User: The target is a DUF7684 domain-containing protein from Pseudomonadota, possibly just one domain of it, and the binder is a nanobody.

Target sequence: MKKIVLLSNKKYSAESEDFLLSLINQGCELICFVGLDCESWEEAMDELAIGDGSNPKYITTTSHPAESLDEVINMAKHMKTGGSNNINVIEV

Starting nanobody: QVQLQESGGGLVQAGGSLRLSCTVSGRIPSSYVMGWFRQAAGKGREFVAAMPSPYDATYHTDSVKGRFTISKDSAKNTMYLQMNSLKPEDTAVYYCAHKDGPDILLDENDDYNWGQGTQVTVSS

Co-folded model of the target and the binder:
């Protein structure tokens, strides 16, 4: 289980859907979005985690349109999860 | 089945740089993830960095962010790890790893196709 900070350098679009689904299916517990269009990335992740509503995945999501990457990494380190404290920094 | 060959390890002083290479041969699938793990003496393997295919994404563990860069040269079927600002704590055997898709995250406890490893030693 991992904490993820995702730095986006592009707007969210449907071509990224399978990427987010892969994170969900691998058991991401926390994902913090930062960078370009990060609020749309968060919304997309939330919608995908629910799916059709029959078997929703619990993932804590946040978005940070006004914070730096380092601020978001520091915040993620202090957020409680059930799993490992390791942070993967993903850049897209 | 893919086969992985690492190179580029060696001895370097703290603050220095090395570039590791991982050359891929064999049957390469259309969807996969490749990355780097490292193992210091007496410790478990730990994740360093990865690139999934066909996505345009990279991952690093936070302890190497800003110092290590993963990249690839598709014409040479080679993945690289550029390691800058090396510290003695980066001393380890570095392993190239491959897993068929669709997974994009690598977990230290999973079974992968592994290279044989290349030693990186950072002296103070």
């Amino acid at each position: 289980m991992k904490k993820i900070v995702l730095l986006s350098n592009k707007k969210y679009s449907a071509e990224s859907e399978d990427f987010l689904l892969s994170l969900i299916n691998q058991g991401c517990e926390l994902i913090c979005f930062v960078g370009l269009d990060c609020e749309s990335w968060e919304e997309a992740m939330d919608e995908l985690a629910i799916g059709d509503g029959s078997n929703p995945k619990y993932i804590t999501t946040t978005s940070h349109p006004a914070e730096s990457l380092d601020e978001v990494i520091n915040m993620a380190k202090h957020m409680k999860t059930g799993g490992s404290n390791n942070i993967n920094v993903i850049e897209v | 089945q893919v086969q992985l060959q690492e190179s580029g390890g060696g001895l370097v002083q703290a603050g220095g740089s090395l570039r590791l290479s991982c050359t891929v041969s064999g049957r390469i699938p259309s969807s996969y993830v490749m990355g780097w793990f490292r193992q210091a003496a007496g410790k478990g393997r730990e994740f360093v960095a990865a690139m999934p295919s066909p996505y345009d994404a990279t991952y690093h563990t936070d302890s190497v962010k800003g110092r290590f860069t993963i990249s690839k040269d598709s014409a040479k079927n080679t993945m690289y790890l550029q390691m800058n600002s090396l510290k003695p704590e980066d001393t380890a055997v570095y392993y190239c790893a491959h897993k068929d898709g669709p997974d994009i995250l690598l977990d230290e406890n999973d079974d992968y196709n592994w290279g044989q490893g290349t030693q990186v030693t950072v002296s103070s």

What site does the nanobody cover?

Model: It covers a target helix carrying D18, F19, S22, L23 and Q26, and the strand from N88 to E91. The binder's CDR2 and CDR3 rest against the helix, while its T58 and H60 form backbone hydrogen bonds with the strand. Numbering is sequential along each chain, with no antibody scheme. All structures and binding effects here are computed predictions, not measurements. Each mutant is compared with the baseline, the best design so far.

User: What happens with D103S and L105H?

Model: The mutant ranks far lower. In the baseline, both binder residues lie against target Q26, and L105 also touches target L23. The mutant has no reliable placement, so its contacts are unknown. A polar histidine may suit L23 poorly, but either edit could be responsible.

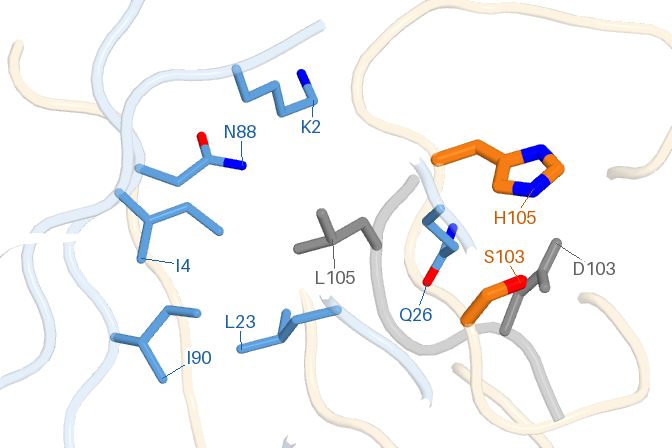
L105H and D103S on the earlier design's pose, near target L23, Q26 and N88, with old side chains gray, new ones orange and target residues blue. Dashes in these pictures mark polar contacts in a single prediction; the text counts only contacts that most of the models share.

User: And Y55V with I104T?

Model: This pair also ranks far lower, with no dependable docking. Binder Y55 normally covers target D18 and F19, and binder I104 nestles against target F19, S22 and L23. Both replacements are smaller and threonine adds a hydroxyl, so F19 plausibly loses nonpolar cover from both loops.

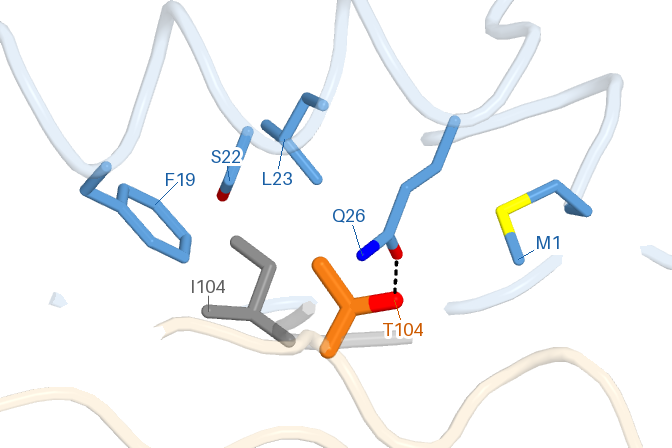
I104T beside target F19, S22, L23 and Q26.

User: How about Y55S and L106G?

Model: Far lower, and the placement is uncertain. Serine has little to offer in place of the ring lying on target D18 and F19. Binder L106 only grazes target K2, though glycine there could loosen CDR3. These effects cannot be separated.

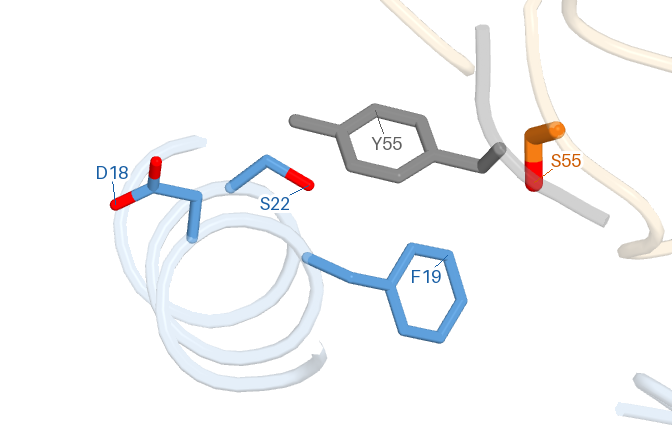
Y55S near target D18, F19 and S22.

User: What do I104V and L105Y do?

Model: They rank higher, and this mutant becomes the baseline. Binder V104 keeps the isoleucine's contacts with target F19, S22 and L23 and its backbone hydrogen bond to Q26. Binder Y105 retains the leucine's contact with target L23 and backbone bond to Q26, but also reaches M1, K2 and N88, hydrogen bonding to N88 and the K2 backbone. That polar reach is a likely source of the gain, although neither edit appears alone.

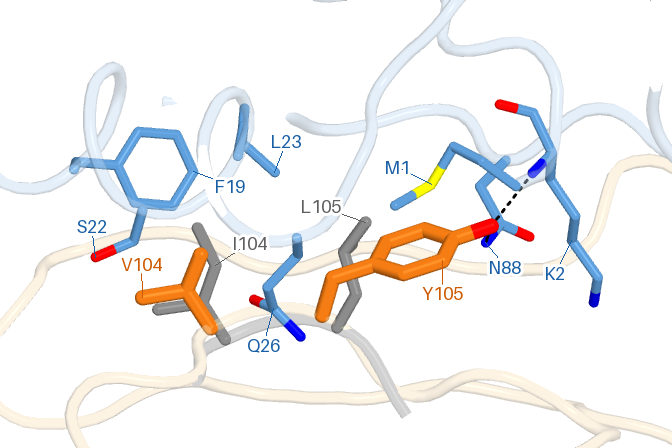
L105Y and I104V among target M1, K2, F19, L23, Q26 and N88.

User: What about P52E with Y59A?

Model: That mutant ranks far lower and finds no convincing position. In the baseline, binder P52 touches target F19 and binder Y59 leans on target I90. Putting a charge beside one hydrophobic side chain and removing a ring from beside the other could each be costly.

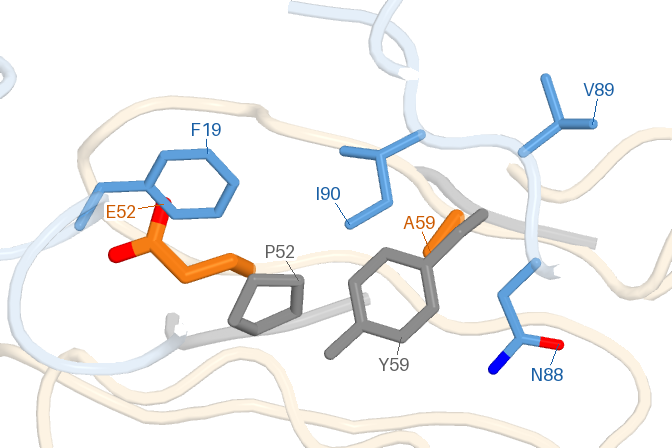
Y59A and P52E near target F19, V89 and I90.

User: And S31T with V104K?

Model: Together they rank far lower. Binder S31, in CDR1, has no lasting target contact, while binder V104 sits against target F19, S22 and L23. A long, charged lysine may not fit that spot in this arrangement, but without a trustworthy pose the loss cannot be pinned on it.

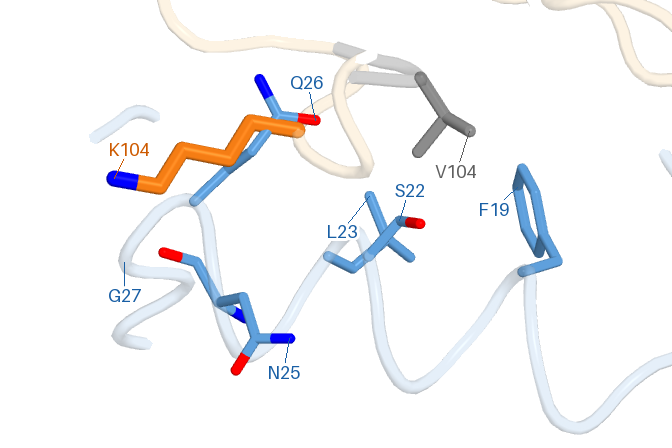
V104K on the earlier design's pose, near target F19, S22, L23 and Q26.

User: How do Y55W and T58D fare?

Model: They rank lower. Binder W55 covers target D18 and F19 as the tyrosine does. Binder D58 keeps the backbone hydrogen bond with target E91, but brings its negative charge close to that glutamate. Repulsion is a reasonable inference, though the tryptophan may contribute.

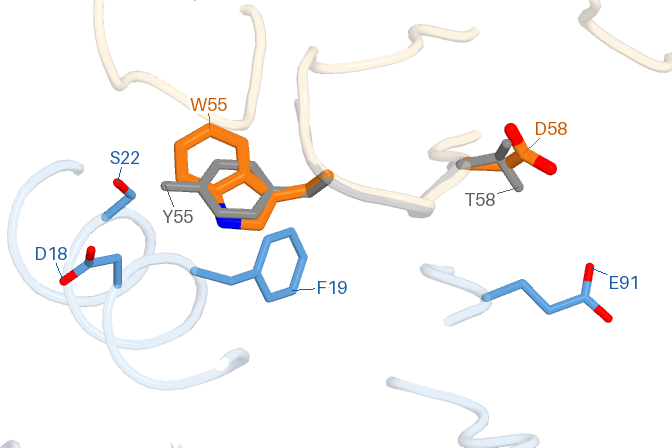
Y55W and T58D with target D18, F19 and E91.

User: What comes of Y105F and D107L?

Model: The result ranks lower. Binder F105 still touches target M1 and L23 and adds I4 and Q26, but the tyrosine's hydrogen bonds are gone, including those to target K2 and N88. Binder position 107 only brushes target M1 either way. This suggests the hydroxyl matters in this pose, although losing the aspartate could also count.

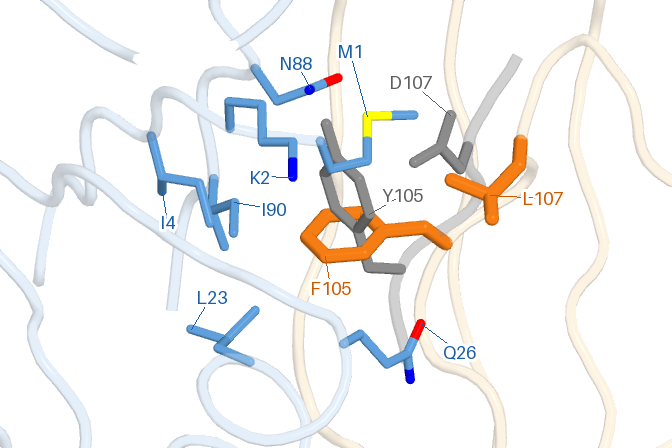
Y105F and D107L near target M1, K2, L23, Q26 and N88.

User: And T58Y with D107G?

Model: This one ranks far lower. Binder Y58 keeps the backbone bond to target E91 and adds packing against it, while binder G107 loses a faint contact with target M1. Elsewhere CDR3 gives up hydrogen bonds from P102 to target S22 and from Y105 to target N88, and V104 leaves target L23. Glycine may unsettle the loop, outweighing some added packing, but it is not tested alone.

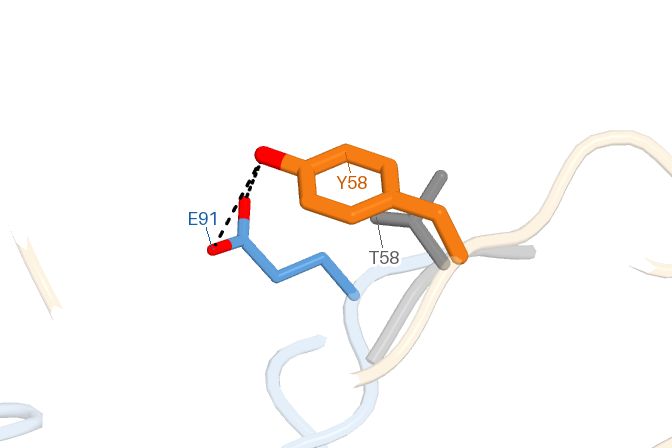
T58Y next to target E91.

User: What about Y55N and E108T?

Model: They rank far lower, with no clear docking. Binder E108 only skims target K2 and N86, whereas binder Y55 lies on target D18 and F19. Like valine and serine, asparagine removes the ring, so a need for an aromatic here looks likely, though each case includes another edit.

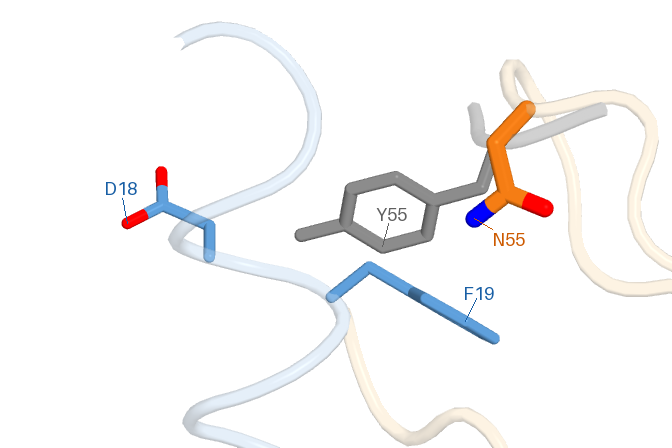
Y55N beside target D18 and F19.

User: How does V104K do with L106F?

Model: It ranks far higher and becomes the baseline. The pose shifts. Binder K104 makes no persistent target contact, and binder Y105 moves onto target D18, F19 and S22, taking over much of the valine's patch. Binder F106, where leucine had no stable contact, now rests on target M1 and forms a backbone hydrogen bond to Q26. Binder Y59 also gains target M1, while binder Y55 leaves target D18.

The same lysine ranks far lower alongside S31T, so its partner edit matters. Perhaps the phenylalanine supports a CDR3 arrangement in which the charge can stay off the hydrophobic patch.

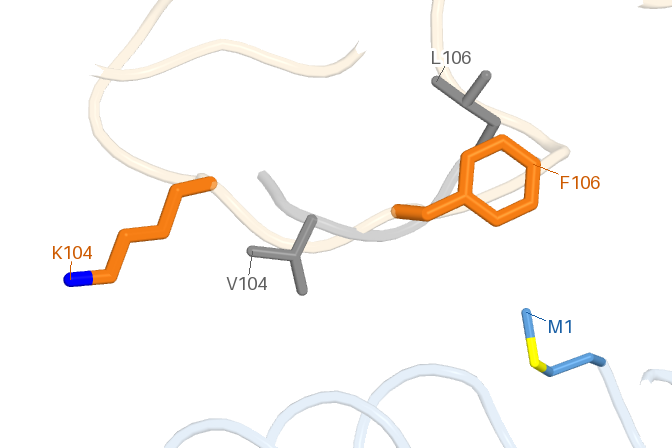
V104K and L106F with target M1, the old binder laid onto the new pose.

User: What do P54F and Y105I give?

Model: A mutant that ranks far lower. Binder I105 loses the tyrosine's hold on target D18, F19 and S22, and neighbouring F106 and D107 lose their links to target Q26. Binder F54 just grazes target S22, where proline has no regular contact. CDR2 gains some packing, but apparently too little to offset CDR3's retreat from the helix.

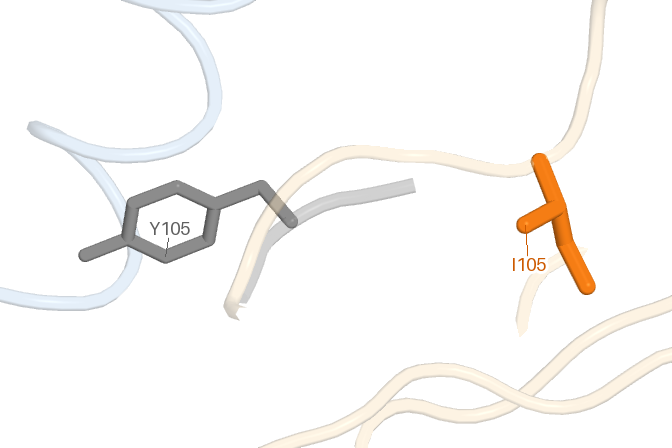
Y105I, with the old binder laid onto the new pose and no target residue close enough to draw.

User: And F106L with D107G?

Model: These rank far lower and leave the pose unresolved. In the baseline, binder F106 sits on target M1, and both edited residues engage target Q26. Restoring leucine while keeping K104 fits the idea that the lysine needs the phenylalanine, but D107G also appears in an earlier steep drop and could explain this one.

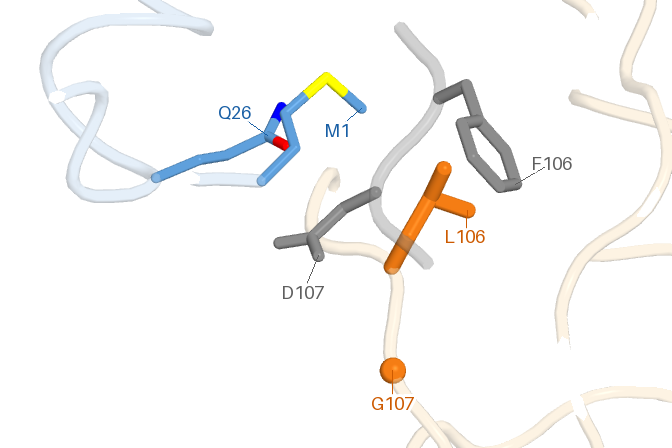
F106L and D107G on the earlier design's pose, near target M1 and Q26.

User: What happens with Y55W and Y59R?

Model: The mutant ranks far lower, without a credible placement. Binder Y55 now hydrogen bonds to target S16 as well as touching F19, and tryptophan lacks its hydroxyl. Binder Y59 lies against target M1 and I90, nonpolar partners that probably suit arginine poorly. Either change could be the cause.

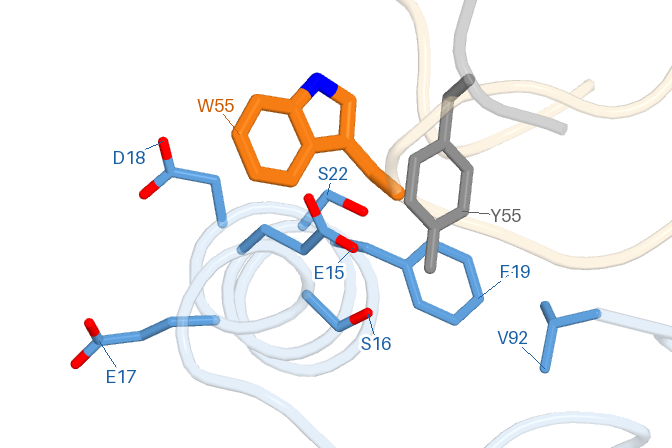
Y55W on the earlier design's pose, near target S16, D18, F19 and V92.

User: How about S31T and D111Y?

Model: Far lower, with no firm pose. Neither binder residue has a consistent target contact in the baseline, so the contacts do not explain it. S31T is also in the earlier low-ranking lysine mutant, which further clouds the lysine's role there.

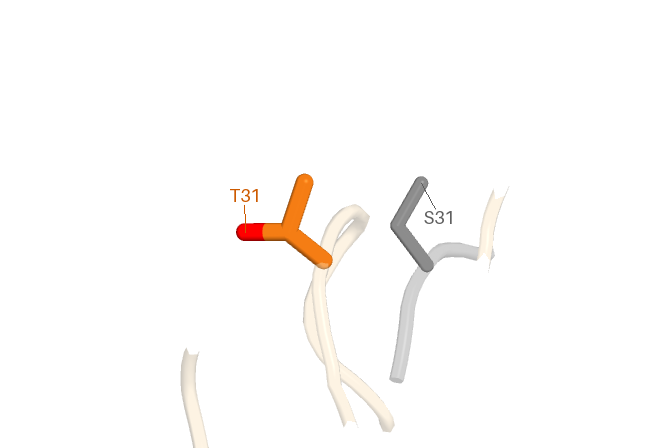
S31T, with no target residue close enough to draw.

User: And P54F with D111Y?

Model: This pair ranks far lower, and its docking is uncertain too. Again, neither binder position holds the target in the baseline. An effect on loop shape is possible, but that is conjecture.

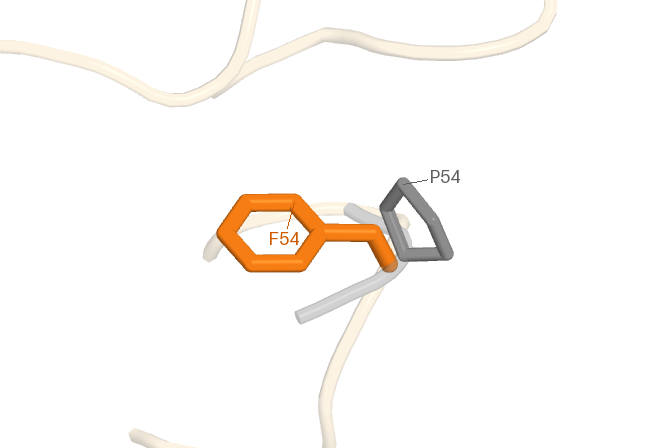
P54F on the earlier design's pose, with no target residue close enough to draw.

User: Which design is best overall?

Model: The one from V104K and L106F, which differs from the start by I104K, L105Y and L106F. It ranks far higher than the starting nanobody, and its interface is confidently predicted.

Final sequence: QVQLQESGGGLVQAGGSLRLSCTVSGRIPSSYVMGWFRQAAGKGREFVAAMPSPYDATYHTDSVKGRFTISKDSAKNTMYLQMNSLKPEDTAVYYCAHKDGPDKYFDENDDYNWGQGTQVTVSS

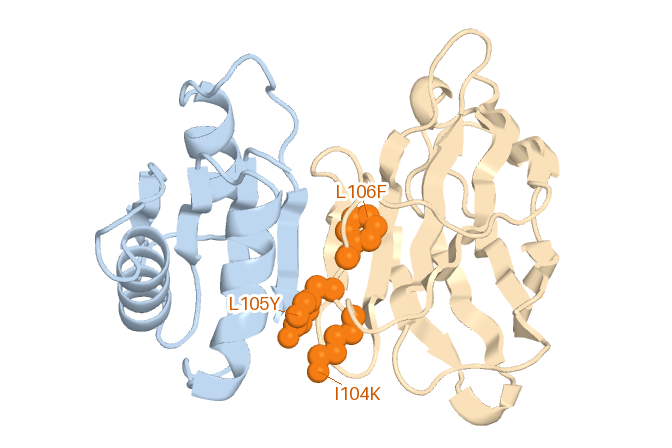
The final complex, with the target pale blue, the binder pale orange and side chains that differ from the start as orange spheres.

User: What does this target want from a binder?

Model: The predictions favor backbone pairing along the target's strand, combined with aromatic cover of its nonpolar patches. Binder T58, H60 and D62 pair with target E91, V89 and I87, supported by a salt bridge from binder K65 to E91 and by binder F47 and E108 at target N88.

The favored rings are binder Y55 on target F19, with a hydrogen bond to S16, binder Y59 on target M1 and I90, binder Y105 on target D18, F19 and S22, and binder F106 on target M1. Binder F106 and D107 also hold target Q26. At binder position 104, a branched nonpolar residue suits the original pose, while lysine is favored only in the shifted pose with F106.

The predictions argue against removing those rings, placing an acid at binder position 58 near target E91, or putting glycine at binder position 107. Binder S31, P54 and D111 also seem safer left alone, despite lacking steady target contacts. Because every edit comes paired with another, these single-position preferences remain inferences.